Side-chain changes in a minibinder against an Aeromicrobium DUF4913 protein

The binder covers a surface of the Aeromicrobium DUF4913 domain-containing protein made of one mostly nonpolar face of a helix, the loop leading into it, and a second, polar loop from later in the chain. Every structure and binding outcome described here is computed, and nothing has been measured.

Target sequence: MTNVDDAFAGLDGGEQSPENSHQKTEYASLAEFVEDFLLEMCWRDTSAASAIWCPEWWRHPAAILRLDALWRSFEALRLDPALGMSTWLLQHADPHMAVLTDPQGPFKGCNKEHISRSRKIPTDRAPRDIFLADE

Starting binder, 63 residues: QRRRRRSRRELEREFDRRGRERYEELVRRRRERGNRNILDFVMEYIRMLIENEDEFERALRAQ

The two are predicted to dock like this:
Amino acid sequence: MTNVDDAFAGLDGGEQSPENSHQKTEYASLAEFVEDFLLEMCWRDTSAASAIWCPEWWRHPAAILRLDALWRSFEALRLDPALGMSTWLLQHADPHMAVLTDPQGPFKGCNKEHISRSRKIPTDRAPRDIFLADE
Amino acid sequence: QRRRRRSRRELEREFDRRGRERYEELVRRRRERGNRNILDFVMEYIRMLIENEDEFERALRAQ
């Protein structure tokens, strides 16, 4: 049992970057992916009234989730030279960017600066006692 | 009347500041945990946003 460290040390080596740097992400962080690729590639005209973008996008959890999904799917799909980027554009980037830039979407109310008011869809409170996780 | 109007704008700024501070704490916790599961971070962030808004609404009603 105590020699498990030695066995796993050989497997990971603690180095993480030995031989195949292309198995690592092309972008080191979500922010680099968004700022250095996505916003250059997918969206250039923010003056159009039909599209918005919050300059502090990381303050919107819905945006964080969608953008992370875009980054992760990009990093996987870019490895397929035949269909990867076409798949990524049609099945991931186009639909997520359409939602994110929609003036009624996750960035609603933000223009040139982040507005911190909640945009939660109004709802009454559902009964808690009939929708339990473990029946 | 005038005090209640001032109070709303000032409360909005206060709770935006608190939200920013809470976000920084969430980020520090994520760094300490080694940047695992993004969904966990998003769920924690949503919970923080709900709590901050509830506190703001209570503060506003207390005016």
């Amino acid at each position: 049992m105590t020699n498990v460290d030695d066995a796993f040390a050989g497997l990971d080596g603690g180095e993480q970057s030995p031989e195949n740097s292309h198995q690592k992400t092309e972008y080191a962080s979500l922010a680099e992916f968004v700022e250095d690729f996505l916003l250059e590639m997918c969206w250039r005209d923010t003056s159009a009234a039909s599209a918005i973008w919050c300059p502090e996008w990381w303050r919107h959890p819905a945006a964080i989730l969608r953008l992370d999904a875009l980054w992760r799917s990009f990093e996987a799909l870019r490895l397929d030279p035949a269909l990867g980027m076409s798949t990524w554009l049609l099945q991931h980037a186009d639909p997520h960017m359409a939602v994110l830039t929609d003036p009624q979407g996750p960035f609603k109310g933000c223009n040139k600066e982040h507005i911190s008011r909640s945009r939660k869809i109004p709802t009454d409170r559902a009964p808690r006692d009939i929708f339990l996780a473990d029946e | 009347q005038r005090r209640r109007r001032r109070s709303r704008r000032e409360l909005e700024r206060e709770f935006d500041r608190r939200g920013r501070e809470r976000y920084e704490e969430l980020v520090r916790r994520r760094r300490e945990r080694g940047n695992r599961n993004i969904l966990d971070f998003v769920m924690e962030y949503i919970r923080m946003l709900i709590e901050n808004e509830d506190e703001f609404e209570r503060a506003l009603r207390a005016q």

The binder has two helices joined by a loop. On the first, D16, R20 and Y23 meet target loop residues S116, E56 and W58. On the second, I38, V42, Y45, I46 and L49 cover target P61, I64, L65 and D68, while E53 and F56 reach target R117. Each step alters the working design, meaning the best so far, and is compared with it. Changes always refer to binder residues.

Step 1 is I38->S + V42->I + N52->H + F56->L, and predicted affinity decreases. The binder sits differently: S38 only grazes target R72 where isoleucine covered I64 and D68, and I42 meets D68 in place of P61, I64 and L65. L56 gives up target R117, and position 52 has no steady contact either way. Lost nonpolar packing is a likely cause, but no single change can be blamed.

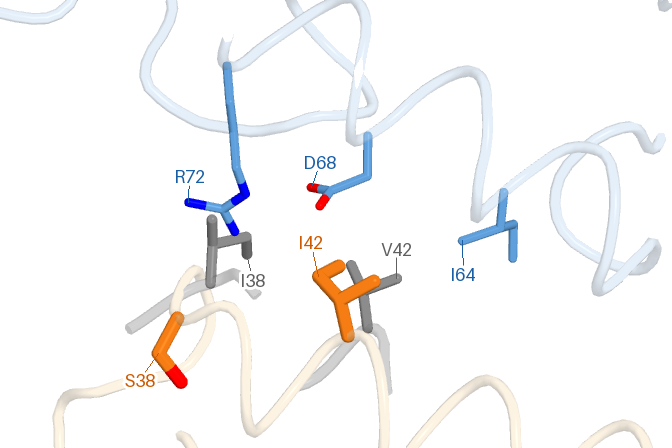
V42->I and I38->S near target I64, D68 and R72, with the earlier binder overlaid on the variant's pose, old side chains gray, new ones orange and target residues blue. Only one of the repeated predictions is pictured each time, with dashes for its possible hydrogen bonds; the discussion ignores those that don't recur across predictions.

Step 2, Y23->H, is predicted to bind worse. The tyrosine rests against target W58 and hydrogen bonds to its backbone. With histidine the binder cannot be placed reliably, so there are no new contacts to read. A smaller, more polar ring may be a poorer partner for tryptophan.

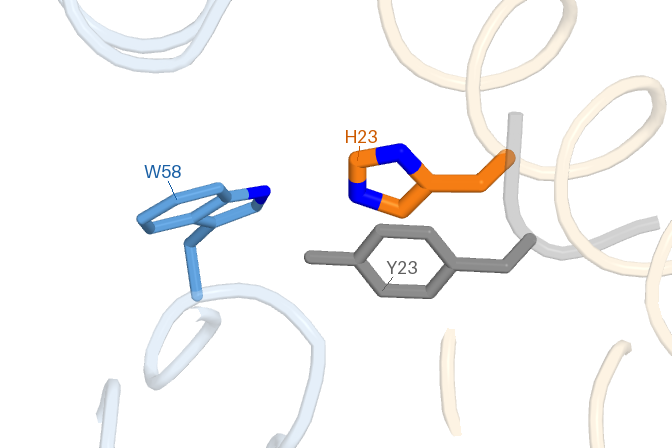
Y23->H beside target W58.

With R20->W in step 3, predicted affinity decreases. Arginine forms a salt bridge with target E56, although it also lies near the positive R59. Tryptophan removes that like-charge pairing and leans on R59, but forfeits the bridge, which appears to be worth more than the new packing.

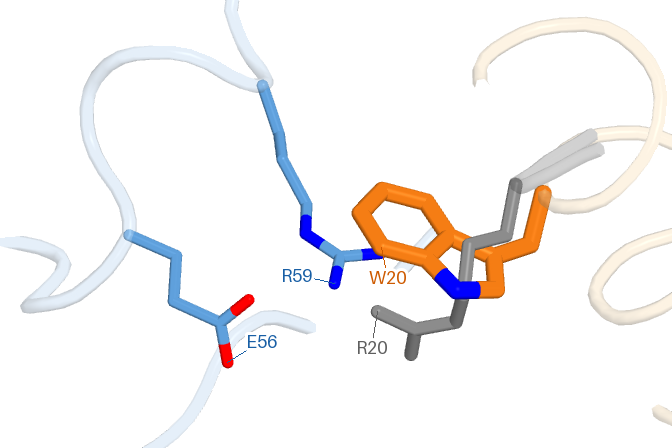
R20->W with target E56 and R59.

Step 4 makes D16->A, and the variant is predicted to bind worse. Aspartate hydrogen bonds to target S116, which a methyl side chain cannot do. The variant has no dependable bound arrangement, suggesting that this polar contact helps locate the first helix.

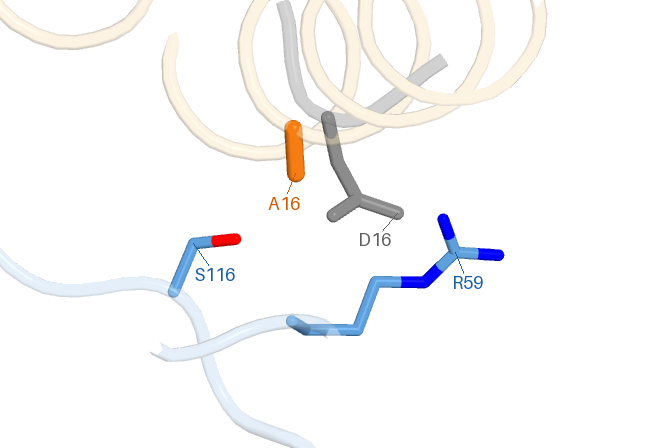
D16->A near target R59 and S116.

Step 5 combines F15->L + F41->L + E53->D + F56->L, and predicted affinity decreases sharply. Beforehand, E53 forms a salt bridge with target R117 and touches S118, F56 lies against R117, F41 just brushes I64, and F15 has no steady partner. All four side chains shrink, and the binder's position becomes uncertain, so their effects cannot be separated.

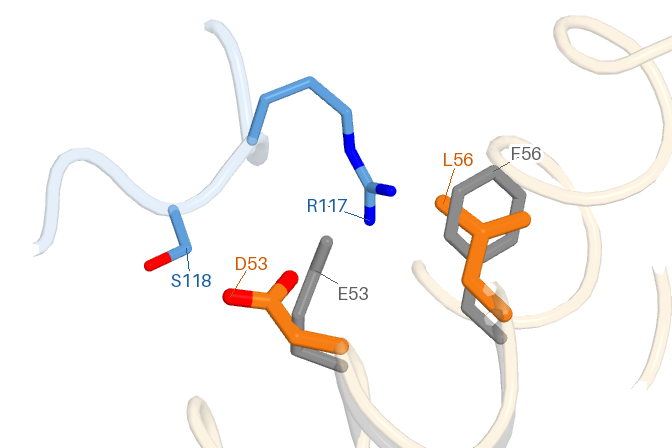
E53->D and F56->L, overlaid on the earlier pose, with target R117 and S118.

In step 6, E53->W is predicted to bind far worse. A bulky, neutral ring replaces the glutamate that pairs with target R117 beside S118, and no reliable complex emerges. The lost charge, the added bulk or both may suit this polar loop poorly.

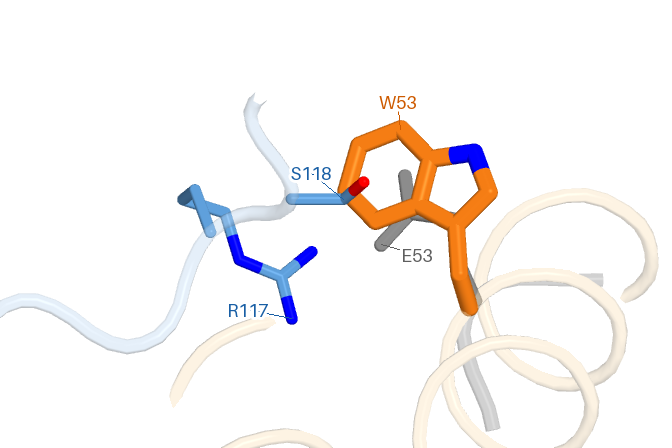
E53->W, overlaid on the earlier pose, beside target R117 and S118.

Step 7, Y23->V + I46->F + L49->E + E53->Q, brings a large decrease in predicted affinity. It removes the ring at target W58, neutralizes the partner of R117, and puts extra bulk and a charge where I46 and L49 cover the nonpolar target P61. Any of these could contribute, and the modelled placement is too uncertain to say which.

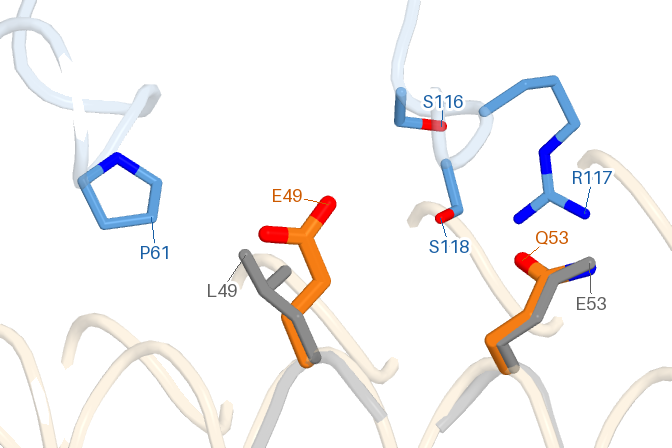
L49->E and E53->Q, overlaid on the earlier pose, with target P61, S116, R117 and S118.

V42->L, in step 8, leaves predicted affinity about the same. Leucine contacts target P61, I64 and L65 just as valine does. The patch seems to accept a slightly larger aliphatic side chain without rewarding it, and valine stays.

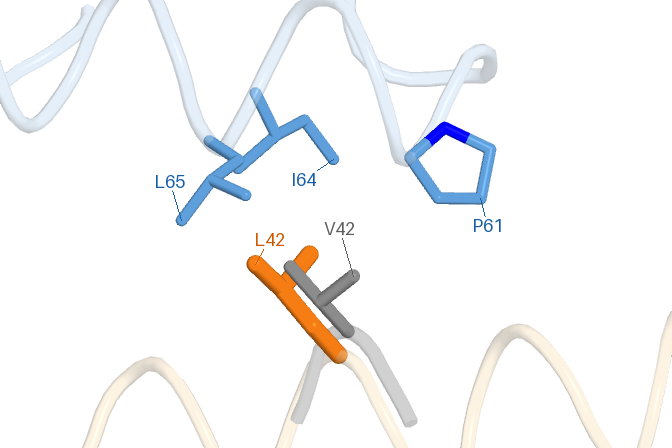
V42->L with target P61, I64 and L65.

Step 9 is I46->T, and predicted affinity is essentially unchanged. The smaller, more polar threonine hardly reaches target P61, which isoleucine covers. The binder shifts, so that its Y45 loses target I64 while its E12 gains R117. These differences may offset one another. The starting sequence remains the working design.

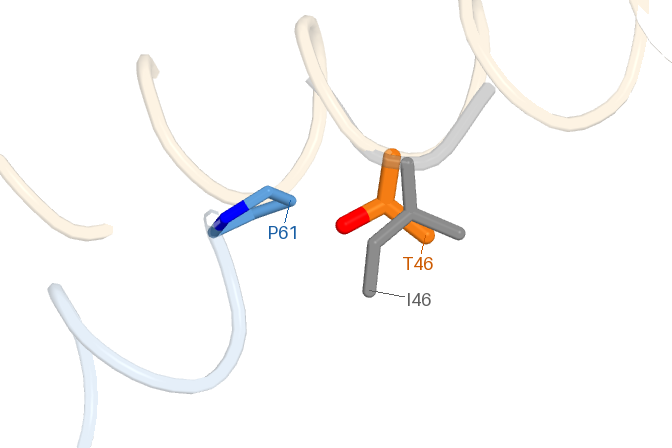
I46->T beside target P61.

With G19->E in step 10, predicted affinity increases. Glycine makes no lasting contact, whereas glutamate forms a salt bridge with target R59. Giving that arginine an acidic partner probably explains the gain, and replacing a flexible glycine may also steady the first helix. This variant becomes the working design.

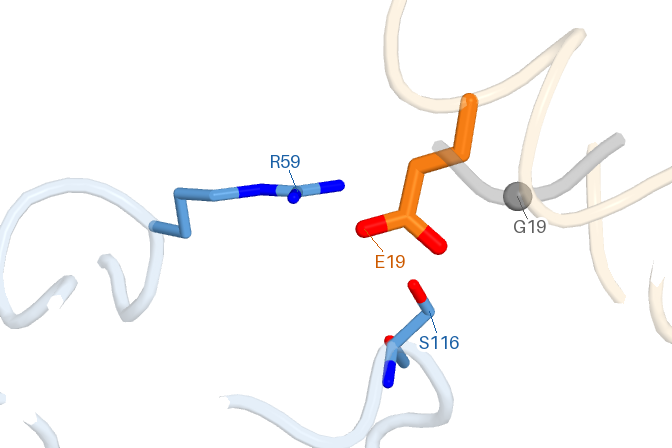
G19->E near target R59 and S116.

Step 11, E24->D, is predicted to bind about as well as the working design. Glutamate has no regular partner here, and aspartate only skims target R59, apparently too lightly to matter. The change is not kept.

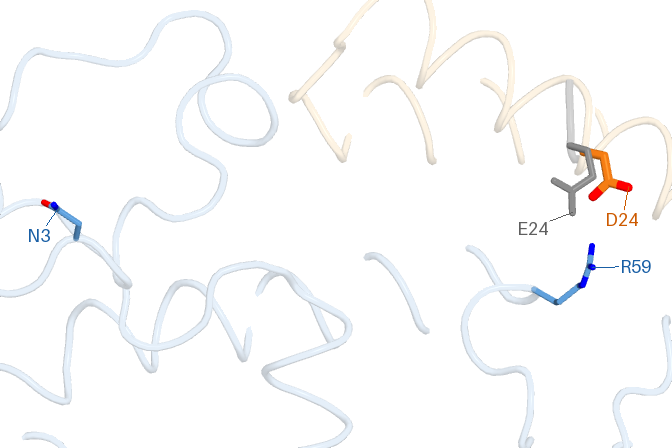
E24->D with target N3 and R59.

Step 12 makes R30->N + R31->M + N35->H + Y45->H, and predicted affinity decreases. Near the target's N terminus, the binder loses the hydrogen bond from R30 to the A7 backbone, the salt bridge from R31 to D6, and a faint contact from N35 to G10. H45 keeps the backbone hydrogen bond to target R59 and the packing against R59 and P61, but no longer reaches I64. Binder R20 recovers its bridge to target E56, which is absent in the working design. The losses at either site could outweigh that recovery.

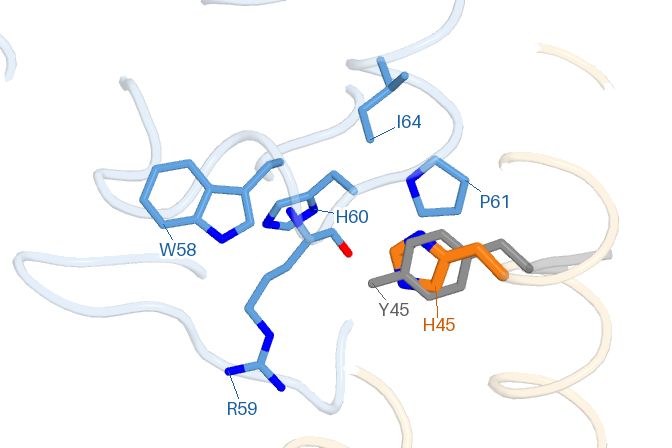
Y45->H among target W58, R59, H60, P61 and I64.

In step 13, G34->V is predicted to bind much worse. This glycine lies in the binder's loop with no steady target contact, so contacts do not explain the result or the variant's uncertain placement. Glycine allows backbone angles that valine resists, and the turn between the helices may need them.

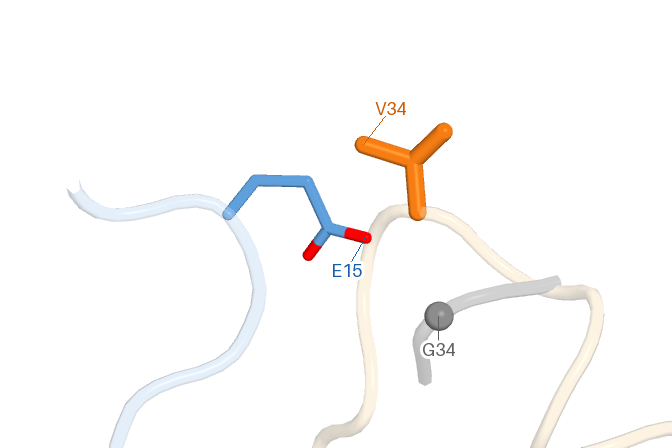
G34->V, overlaid on the earlier pose, with target E15.

Step 14 combines R36->H + I50->Q + E53->D + R61->A, and predicted affinity increases. Binder positions 36, 50 and 61 have no persistent contact before or after. E53, by now only grazing target R117, becomes an aspartate resting against S118. Elsewhere, binder R20 regains its bridge to target E56, and V42 regains L65. The benefit may come from better overall seating, but it cannot be assigned to one change. All four join E19 in the working design.

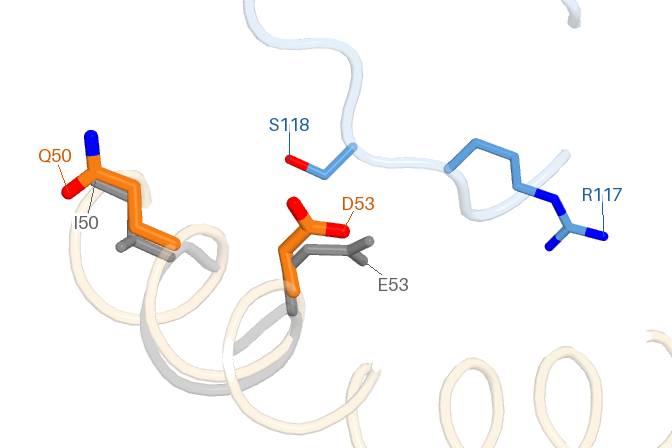
E53->D and I50->Q near target R117 and S118.

With D16->Q + H36->I + N37->I + I38->Y in step 15, predicted affinity decreases steeply. In the working design, D16 touches target S116, I38 fits against I64 and D68, and the two loop residues lack regular partners. The variant cannot be positioned with confidence. The lost acid, a more hydrophobic loop and crowding by tyrosine are all possible causes.

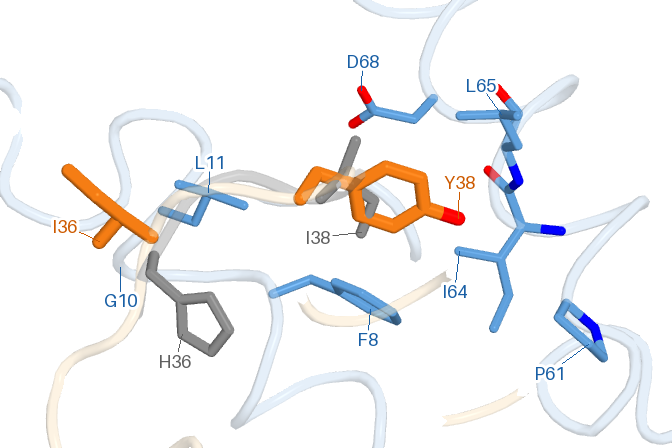
I38->Y and H36->I, overlaid on the earlier pose, with target residues including P61, I64, L65 and D68.

Step 16, L39->P, is predicted to bind far worse. Leucine makes only glancing contact with target L65, yet with proline no trustworthy placement remains. Proline lacks the backbone hydrogen used in helical bonding and may distort the second helix next to I38 and V42.

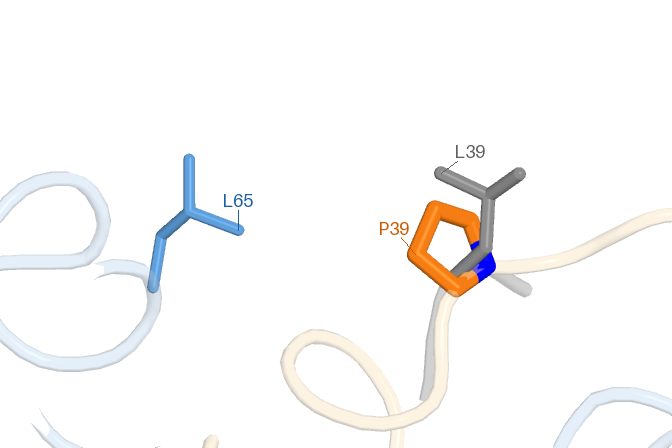
L39->P beside target L65.

Step 17 is N35->D, and predicted affinity holds roughly level. Neither residue engages the target consistently from the binder's loop. Binder D53 loses its contact with target S118 at little apparent cost, hinting that this contact is minor. Asparagine stays.

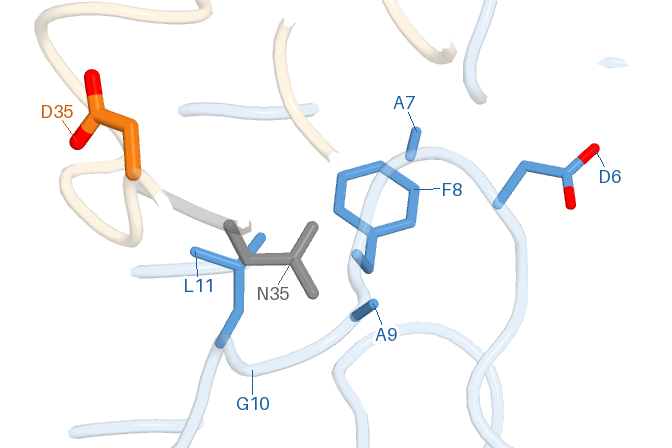
N35->D with the target stretch from D6 to L11.

E12->M, in step 18, makes little difference to predicted affinity. Methionine lies against target R117, where glutamate has no stable contact. Touching a flexible loop side chain may simply be worth little, and the change is not carried forward.

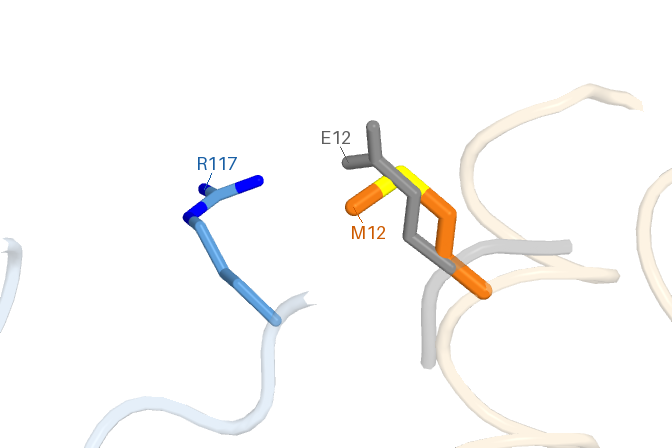
E12->M beside target R117.

Step 19 makes Y23->F, and the variant is predicted to bind better. In the working design the tyrosine contacts target W58 and R59 but no longer shows its original hydrogen bond. Phenylalanine keeps W58, and the binder shifts: its Y45 now hydrogen bonds to the backbone of target W58 instead of R59, while D16 and D53 lose their packing against target S116 and S118. Together with the histidine result, this suggests that a nonpolar six-membered ring matters here and the hydroxyl is dispensable. The change is kept.

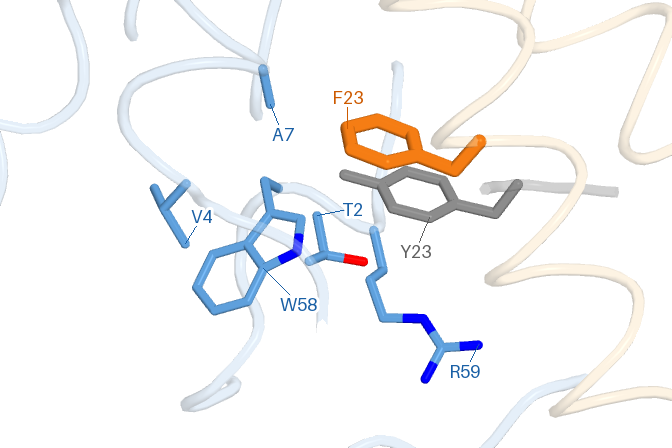
Y23->F with target W58, R59, T2, V4 and A7.

The best design overall carries G19->E + Y23->F + R36->H + I50->Q + E53->D + R61->A. It is predicted to bind far better than the start, and its interface is modelled with confidence.

Final sequence: QRRRRRSRRELEREFDRRERERFEELVRRRRERGNHNILDFVMEYIRMLQENDDEFERALAAQ

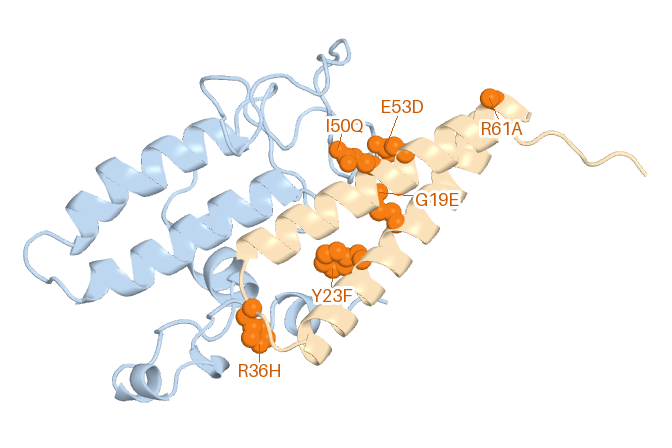
The whole final complex, with the target pale blue, the binder pale orange and side chains that differ from the start as orange spheres.

Against the target's helix, the predictions favor a nonpolar stripe on the binder: I38 on target I64 and D68, valine or leucine at 42 on P61, I64 and L65, and I46 and L49 on P61, though threonine is tolerated at 46. Binder Y45 spans helix and loop, lying against target R59, P61 and I64 while hydrogen bonding to the W58 backbone. Positions 38, 45 and 49 change only alongside others, so their individual preferences are less certain.

Against the target's loops, the predictions favor matched charges and an aromatic ring. Binder D16 and E19 both pair with target R59, D16 also hydrogen bonds to S116, R20 pairs with E56, and F23 rests on W58. They favor keeping glycine at 34 in the binder's turn and avoiding proline at 39, tryptophan at 20 or 53, histidine at 23, and loss of the acid at 16.